# Side-chain swaps in a nanobody against V-type ATP synthase subunit E

The target is V-type ATP synthase subunit E from Desulfuromonas, possibly a single domain of it: MEALRRQGEEKTRAVREQAEAEEQKARGEALERLDRLEAEFRERRGRALDEQSGALLGEAAAKMRRVRLEAEHALAERLWSLARDALPRLRGDGYPAAFAGLVGELHPLEWQTVRVNPADRDLAAGHFPGAEIGTDPGIVGGLEAVAPGGKVRVCSTWEKRLERAWDELLPGLFREIRRELEDDDAAAKS

The starting nanobody, numbered sequentially along its chain: QVQLVESGGGLVQPGGSLRLSCAASGFTFSSYDMAWFRQAPGKEREGVSWLSSRGGSATYVDSVKDRFTISRHNANNTVYLQMNMLKPEDTAIYYCAAVKSSEIIMLEDEYDYWGQGTQVTVSS

A model of the two together, with the target as the first chain:
Amino acid sequence: MEALRRQGEEKTRAVREQAEAEEQKARGEALERLDRLEAEFRERRGRALDEQSGALLGEAAAKMRRVRLEAEHALAERLWSLARDALPRLRGDGYPAAFAGLVGELHPLEWQTVRVNPADRDLAAGHFPGAEIGTDPGIVGGLEAVAPGGKVRVCSTWEKRLERAWDELLPGLFREIRRELEDDDAAAKS
Amino acid sequence: QVQLVESGGGLVQPGGSLRLSCAASGFTFSSYDMAWFRQAPGKEREGVSWLSSRGGSATYVDSVKDRFTISRHNANNTVYLQMNMLKPEDTAIYYCAAVKSSEIIMLEDEYDYWGQGTQVTVSS
């Protein structure tokens, strides 16, 4: 009787201890799941914030690039206007020689018509005695010429020569402007 | 890839008007002189008009002078040919062309890039 009772009490204690161990294990596993979920949420939130921050910085960089390009374009247009407006100053005492130089660059054709500044009519007539001389006040300097038949046309005006040179000049002008701005900034900080 | 794509051609009555457009891509449009050429049936392709890269200088063949106007919008990479008072003799395929650096401005051999052409027909 007493041995069976002790055996029954030992079995009951063993079942309680096993139930407590299983409850402790289940609680531990639930806490680990919660920790994993918290870590996953924290990582997802961190990635979302990084992506949003990167998108905002990318948008700001693109806007700054657009602003810079617009400013450079406006400066280039202002520089062009200044250069074009300065062309008449090239008509000093050396202009007849400069005109003759342009004539010497032409293909050796019998030019039928020649267009020049109104002030250059007599100068052009001297160089093109067999041609019809027209005038255009829009030609600041140099000439336009048309061969017989109208198929061969040459534009050797100051304005066109500036246009052809502009793409080669402009990058160098921007490098010089940037260099001078950098030198001014360095001097201001020294 | 460089592309020049003409549009605006069609059939028109004598005395009518058309506006041709040429959309450019694949090169720095503002650095190129632009021109229109045309080829009538059974004839050689001929220059019609030329416009400098900044639009400051234009030239026209005598047969279209005072009737045609060339223009460009460098912001849109587009050159135009406004054709007024059209005649049956203007019937041709019209081509857009581009050249970067040439003193000779109406000779087709000087041009670097060409469009496919657009048909203009002037007939009653």
């Amino acid at each position: 009787m007493e041995a069976l009772r002790r055996q029954g009490e030992e079995k009951t204690r063993a079942v309680r201890e096993q139930a407590e161990a299983e409850e402790q294990k289940a609680r531990g596993e639930a806490l680990e799941r919660l920790d994993r979920l918290e870590a996953e949420f924290r990582e997802r939130r961190g990635r979302a914030l990084d992506e949003q921050s990167g998108a905002l910085l990318g948008e700001a960089a693109a806007k700054m690039r657009r602003v810079r390009l617009e400013a450079e374009h406006a400066l280039a247009e202002r520089l062009w206007s200044l250069a074009r407006d300065a062309l008449p100053r090239l008509r000093g005492d050396g202009y007849p020689a400069a005109f003759a130089g342009l004539v010497g660059e032409l293909h050796p054709l019998e030019w039928q018509t020649v267009r020049v500044n109104p002030a250059d009519r007599d100068l052009a007539a001297g160089h093109f005695p067999g041609a019809e001389i027209g005038t255009d006040p829009g030609i600041v300097g140099g000439l336009e010429a048309v061969a017989p038949g109208g198929k061969v046309r040459v534009c050797s005006t100051w304005e066109k020569r500036l246009e052809r040179a502009w793409d080669e000049l402009l990058p160098g002008l921007f490098r010089e402007i940037r260099r001078e701005l950098e030198d001014d900034d360095a001097a201001a900080k020294s | 890839q460089v592309q020049l794509v003409e549009s605006g051609g069609g059939l028109v009555q004598p005395g009518g008007s058309l506006r041709l457009s040429c959309a450019a891509s694949g090169f720095t449009f503002s650095s190129y002189d632009m021109a229109w050429f045309r080829q009538a049936p059974g004839k050689e392709r001929e220059g019609v008009s030329w416009l400098s890269s900044r639009g400051g200088s234009a030239t026209y063949v005598d047969s279209v002078k005072d009737r045609f106007t060339i223009s460009r919008h460098n912001a849109n990479n587009t050159v135009y040919l406004q054709m007024n008072m059209l005649k049956p003799e203007d019937t041709a395929i019209y081509y857009c062309a581009a050249v970067k650096s040439s003193e000779i401005i109406m000779l087709e051999d000087e041009y670097d890039y060409w469009g496919q052409g657009t048909q203009v027909t002037v007939s009653s």

All structures here are predicted, and every verdict on binding is computed from them rather than measured.

## p.Gly55Pro

Would p.Gly55Pro, in CDR2, bind less well than its parent, the starting nanobody? Yes, less well, by prediction. Gly55 only grazes the target's Glu163, and the proline variant finds no reliable pose. Glycine allows backbone angles that proline forbids, so the loop may need that freedom. Glycine stays.

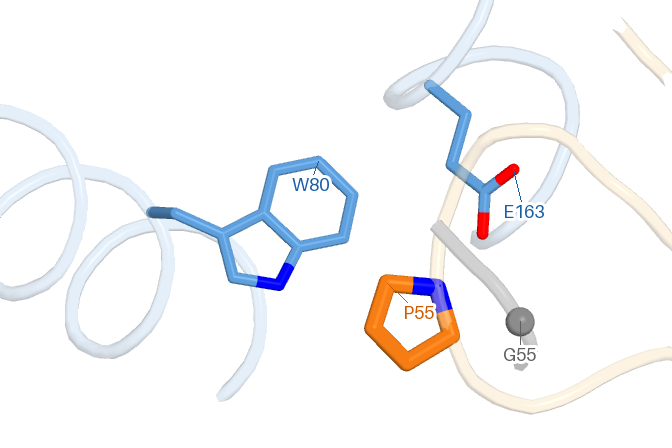
The p.Gly55Pro variant laid onto the parent's pose near target Trp80 and Glu163, with the old side chain gray, the new one orange and target residues blue. Dashes in these pictures mark polar contacts in a single prediction; the text counts only contacts that most of the models share.

## p.Met106Gly

If p.Met106Gly went into CDR3, would the complex be more or less stable? More stable, as modelled. Met106 rests against the target's Arg153, whereas glycine just brushes it and Lys151.

In the binder, Trp50 trades target Cys155 and Lys160 for Arg153, and Ile104 leaves target His107. New hydrogen bonds link binder Ser57 to target Glu144 and the binder's Gly56 backbone to target Glu163. Removing bulk may let CDR2 settle better. This variant becomes the parent.

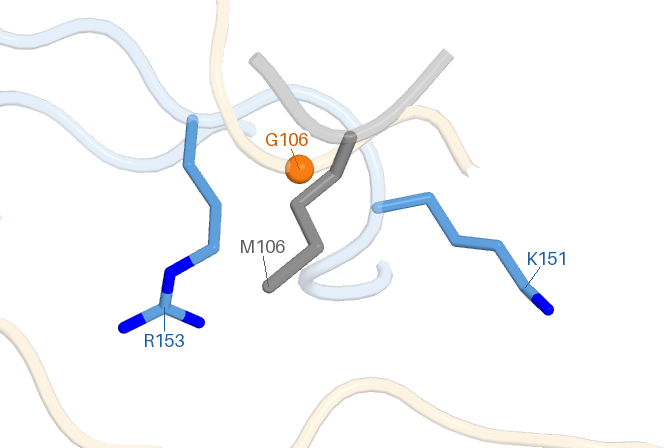
The p.Met106Gly swap beside target Lys151 and Arg153.

## p.Thr59Leu

What's the likely effect of p.Thr59Leu in CDR2? A predicted loss in binding. Thr59 hydrogen-bonds to Glu144 on a target strand, while leucine, with no hydroxyl, leans on target Arg153. The binder's new Gly56 and Ser57 bonds vanish, and its Trp50 returns to its earlier partners. A salt bridge from binder Asp62 to Arg153 apparently cannot compensate, and the parent stands.

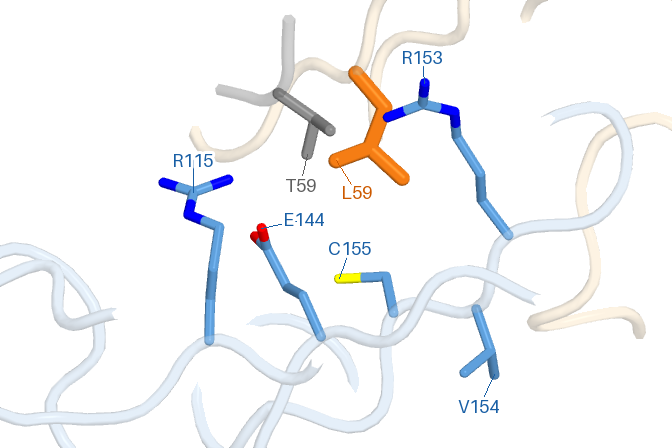
The p.Thr59Leu swap among target Arg115, Glu144, Arg153, Val154 and Cys155.

## p.Arg54His

Would p.Arg54His, in CDR2, bind less well than the parent? No, it is expected to bind about as well. Arg54 forms a salt bridge with target Glu77 and lies against target Trp80 and Glu163. Histidine gives up the bridge but keeps that packing and the backbone bond to Glu163, and also reaches target Trp166. The added ring contact may offset the bridge and the backbone bonds lost at binder Ser53 and Gly56. Arginine stays.

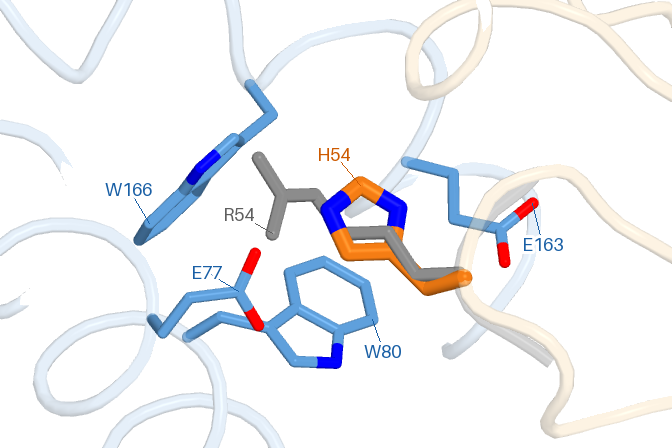
The p.Arg54His swap with target Glu77, Trp80, Glu163 and Trp166.

## p.Gly106Lys

Would p.Gly106Lys make the complex more or less stable? Much less stable, the prediction says. The binder's Gly106 sits at the fringe of target Lys151 and Arg153, and with lysine no dependable pose emerges. Methionine is also long yet allows a pose, so repulsion between positive charges probably adds to any crowding. The swap is dropped.

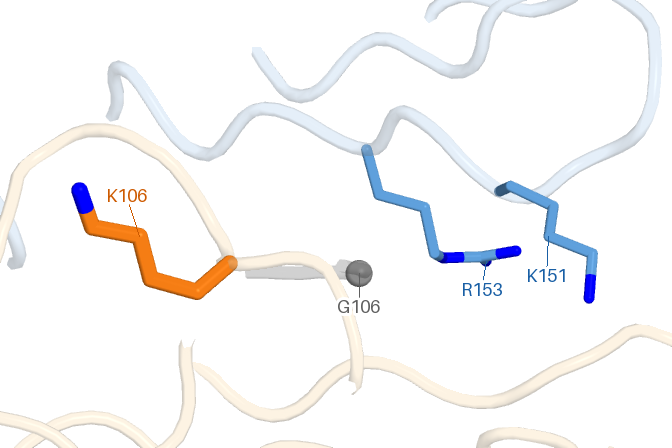
The p.Gly106Lys variant laid onto the parent's pose, near target Lys151 and Arg153.

## p.Asp33Tyr

What should we expect from p.Asp33Tyr in CDR1? Likely a large loss in binding. Asp33 makes a salt bridge with Lys160 on a target helix, despite the like charge of target Glu163 nearby. The tyrosine variant has no convincing pose. A big neutral ring cannot replace the charge pair and may not fit, so aspartate is kept.

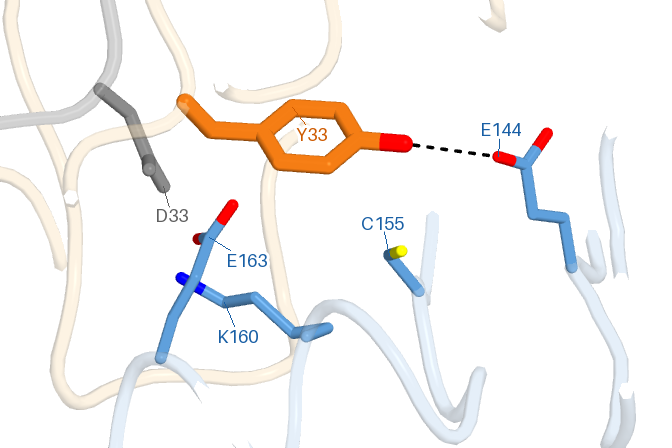
The p.Asp33Tyr swap with target Glu144, Cys155, Lys160 and Glu163.

## p.Trp50Glu

Would p.Trp50Glu, in CDR2, bind less well than the parent? Yes, far less well in the prediction. Trp50 lies against target Arg153. Glutamate could in principle pair with that arginine, yet it holds no lasting target contact, and binder Ser53 and Gly56 lose their bonds to target Glu163. The broad ring may both cover the arginine and brace CDR2. Tryptophan remains.

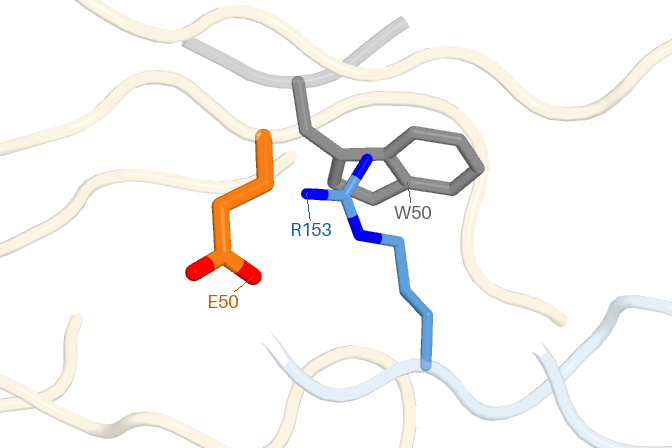
The p.Trp50Glu swap near target Arg153.

## p.Thr59Ser

With p.Thr59Ser in the binder, is the complex more or less stable? It is computed to be more stable. Threonine hydrogen-bonds to target Glu144, whereas serine bonds to target Arg153, and binder Glu103 gains contact with target Cys155. Shedding a methyl group plausibly frees the hydroxyl to find a better position. This variant is the new parent.

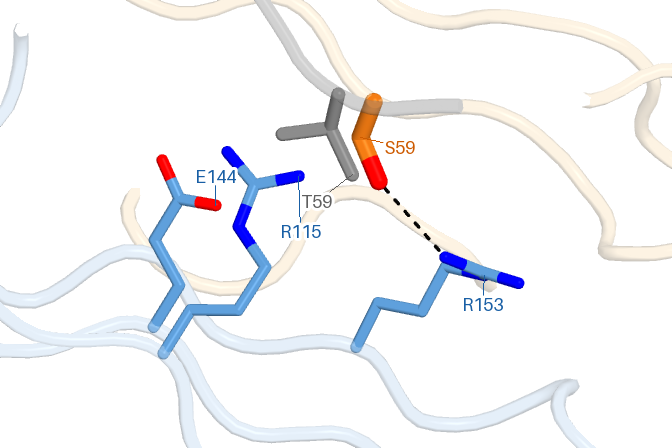
The p.Thr59Ser swap with target Arg115, Glu144 and Arg153.

## p.Ala58Glu

What is p.Ala58Glu, in CDR2, likely to do? It brings a large predicted loss in binding. Alanine and glutamate alike make only glancing contact with target Arg115, and no salt bridge forms. The contacts do not explain this result. Alanine stays.

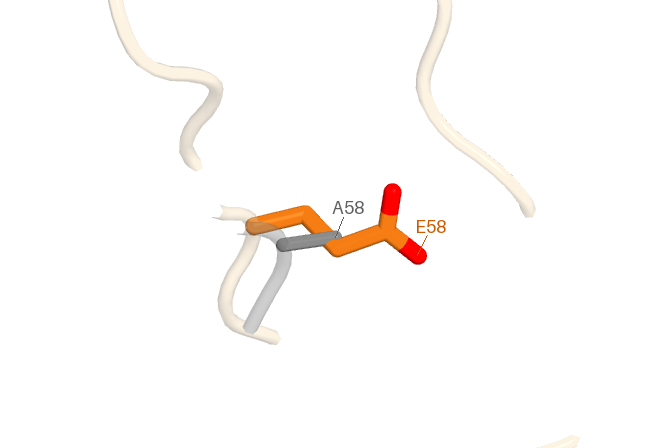
The p.Ala58Glu swap, with no target residue close enough to draw.

## p.Ser53Ala

Would p.Ser53Ala, in CDR2, bind less well than the parent? No, it is predicted to bind better. Ser53 hydrogen-bonds to target Glu163 through both backbone and side chain. Alanine keeps the backbone bond and nestles against the glutamate.

Binder Ser52 also loses its bond to Glu163, but Ser101 in the binder's CDR3 now hydrogen-bonds to both Glu163 and target Lys160. The gain may come from this exchange of partners, which draws another loop onto the helix. The swap is carried forward.

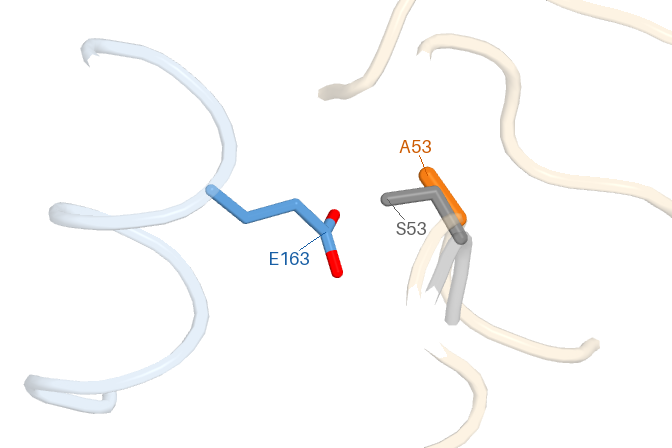
The p.Ser53Ala swap beside target Glu163.

## p.Ser52Phe

If p.Ser52Phe went into CDR2, would the complex be more or less stable? Far less stable, as modelled. Ser52 now only skims target Lys160 and Glu163, while phenylalanine presses on target Cys155 and Lys160. Binder Arg54 loses target Glu77 and Glu163, making new contacts with target Trp80 and Trp166. The ring seems to push the loop out of place, so serine is retained.

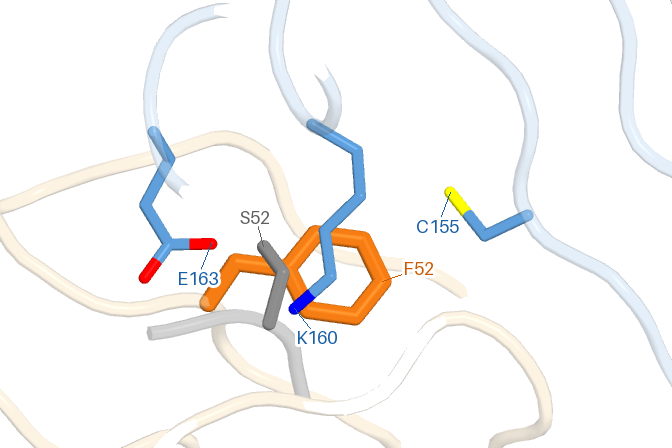
The p.Ser52Phe swap with target Cys155, Lys160 and Glu163.

## p.Asp33Arg

What's the likely effect of p.Asp33Arg? A large loss in predicted binding. The binder's salt bridge to target Lys160 becomes a meeting of like charges, although arginine does touch target Cys155. Binder Ser59 and Tyr60 lose their bonds to target Arg153, and binder Ser101 loses its bond to Lys160. Together with the tyrosine variant, this suggests that the site favors a short acid. The parent is unchanged.

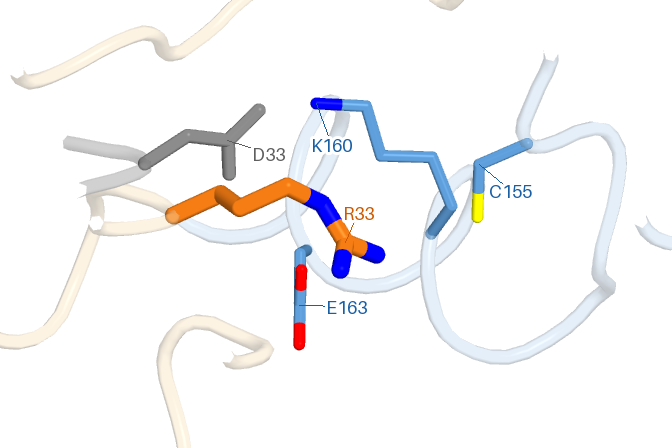
The p.Asp33Arg swap with target Cys155, Lys160 and Glu163.

## p.Ser57Tyr

Would p.Ser57Tyr, in CDR2, bind less well than the parent? No, about as well, by prediction. Serine hydrogen-bonds to target Glu144, while tyrosine lies across Glu144 and target Cys155. There appears to be room here for a ring, whose packing roughly repays the lost bond. Serine stays.

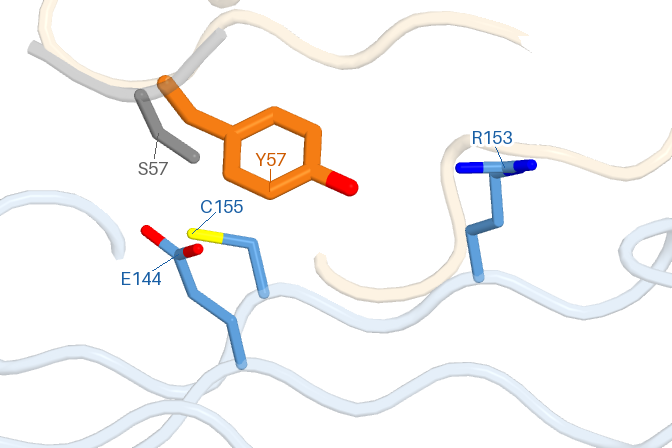
The p.Ser57Tyr swap with target Glu144, Arg153 and Cys155.

## p.Ser59Arg

Would p.Ser59Arg leave the complex more or less stable? Less stable, as computed. In place of serine's hydrogen bond to target Arg153, arginine forms salt bridges with target Asp136 and Glu144, but it also sits near the target's positive Arg115 and Arg153. Binder Ser57 loses its bond to Glu144, and the binder's Tyr60 backbone lets go of Arg153. These costs seem to outweigh the bridges, and the swap is discarded.

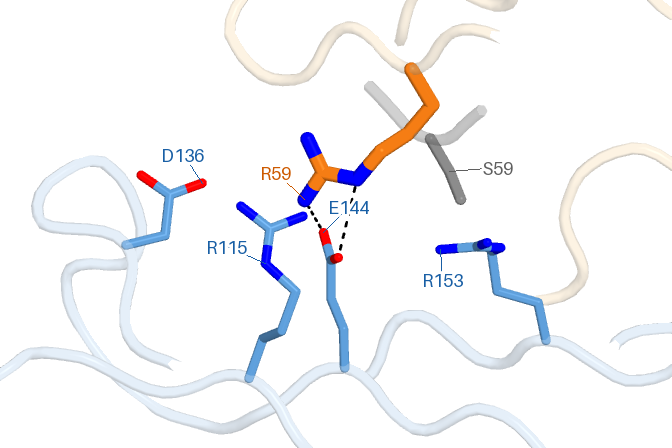
The p.Ser59Arg swap among target Arg115, Asp136, Glu144 and Arg153.

## p.Ser59Val

What would p.Ser59Val probably do? Likely cause a large loss in binding. Valine touches target Arg153 but cannot hydrogen-bond to it as serine does, and binder Trp50 and Tyr60 both lose their hold on that residue. Across threonine, leucine, serine, arginine and valine, a small side chain with a hydroxyl appears to suit this position best. Serine is kept.

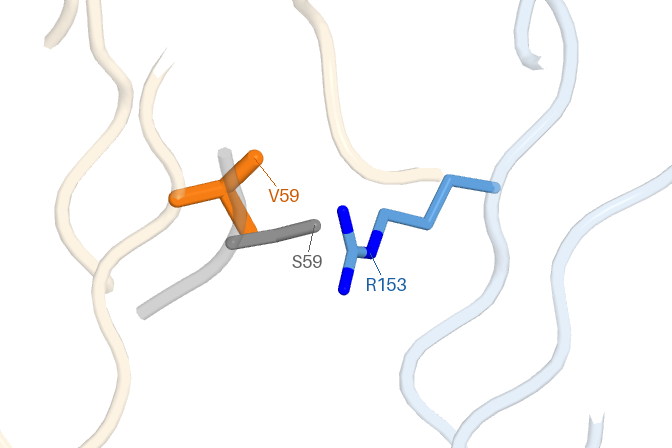
The p.Ser59Val swap beside target Arg153.

## What this target wants

The best design combines p.Met106Gly, p.Thr59Ser and p.Ser53Ala. It has a confidently modelled interface and is predicted to bind far better than the starting nanobody.

Its sequence is: QVQLVESGGGLVQPGGSLRLSCAASGFTFSSYDMAWFRQAPGKEREGVSWLSARGGSASYVDSVKDRFTISRHNANNTVYLQMNMLKPEDTAIYYCAAVKSSEIIGLEDEYDYWGQGTQVTVSS

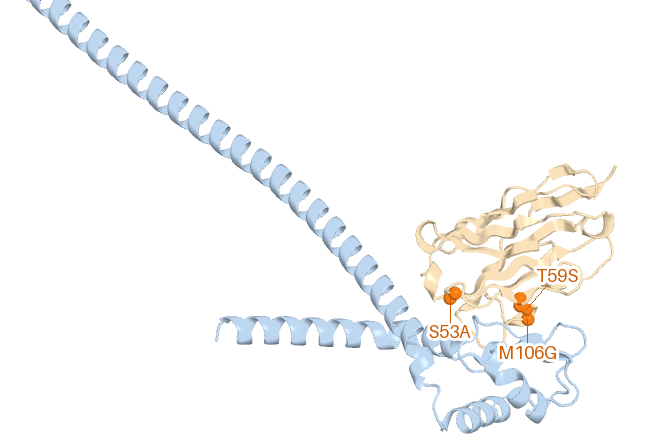
The final complex, with the target pale blue, the binder pale orange and side chains that differ from the start as orange spheres.

On the target's helices, the predictions favor a short acid at binder position 33 to pair with Lys160. They also favor alanine over serine at 53, against Glu163, with binder Ser101 bonding to both of those target residues. Binder position 54 accepts arginine or histidine against target Trp80. In CDR3, Lys100 and Glu103 form salt bridges with target Asp167 and Arg161 respectively, though neither position is varied here.

On the target's strands, Arg153 is the hub. The predictions favor tryptophan at binder position 50 to cover it and serine at 59 to hydrogen-bond with it, supported by backbone bonds from binder Tyr60 and Ile105. Glycine is preferred at nearby binder position 106, while 57 takes serine or tyrosine against target Glu144.

In the binder, the predictions argue against positive charge at 33, 59 or 106, large rings at 33 or 52, glutamate at 50 or 58, proline at 55, and purely hydrophobic side chains at 59. Each swap that improves predicted binding makes a side chain smaller, which suggests that this surface favors giving the loops room to place their polar contacts.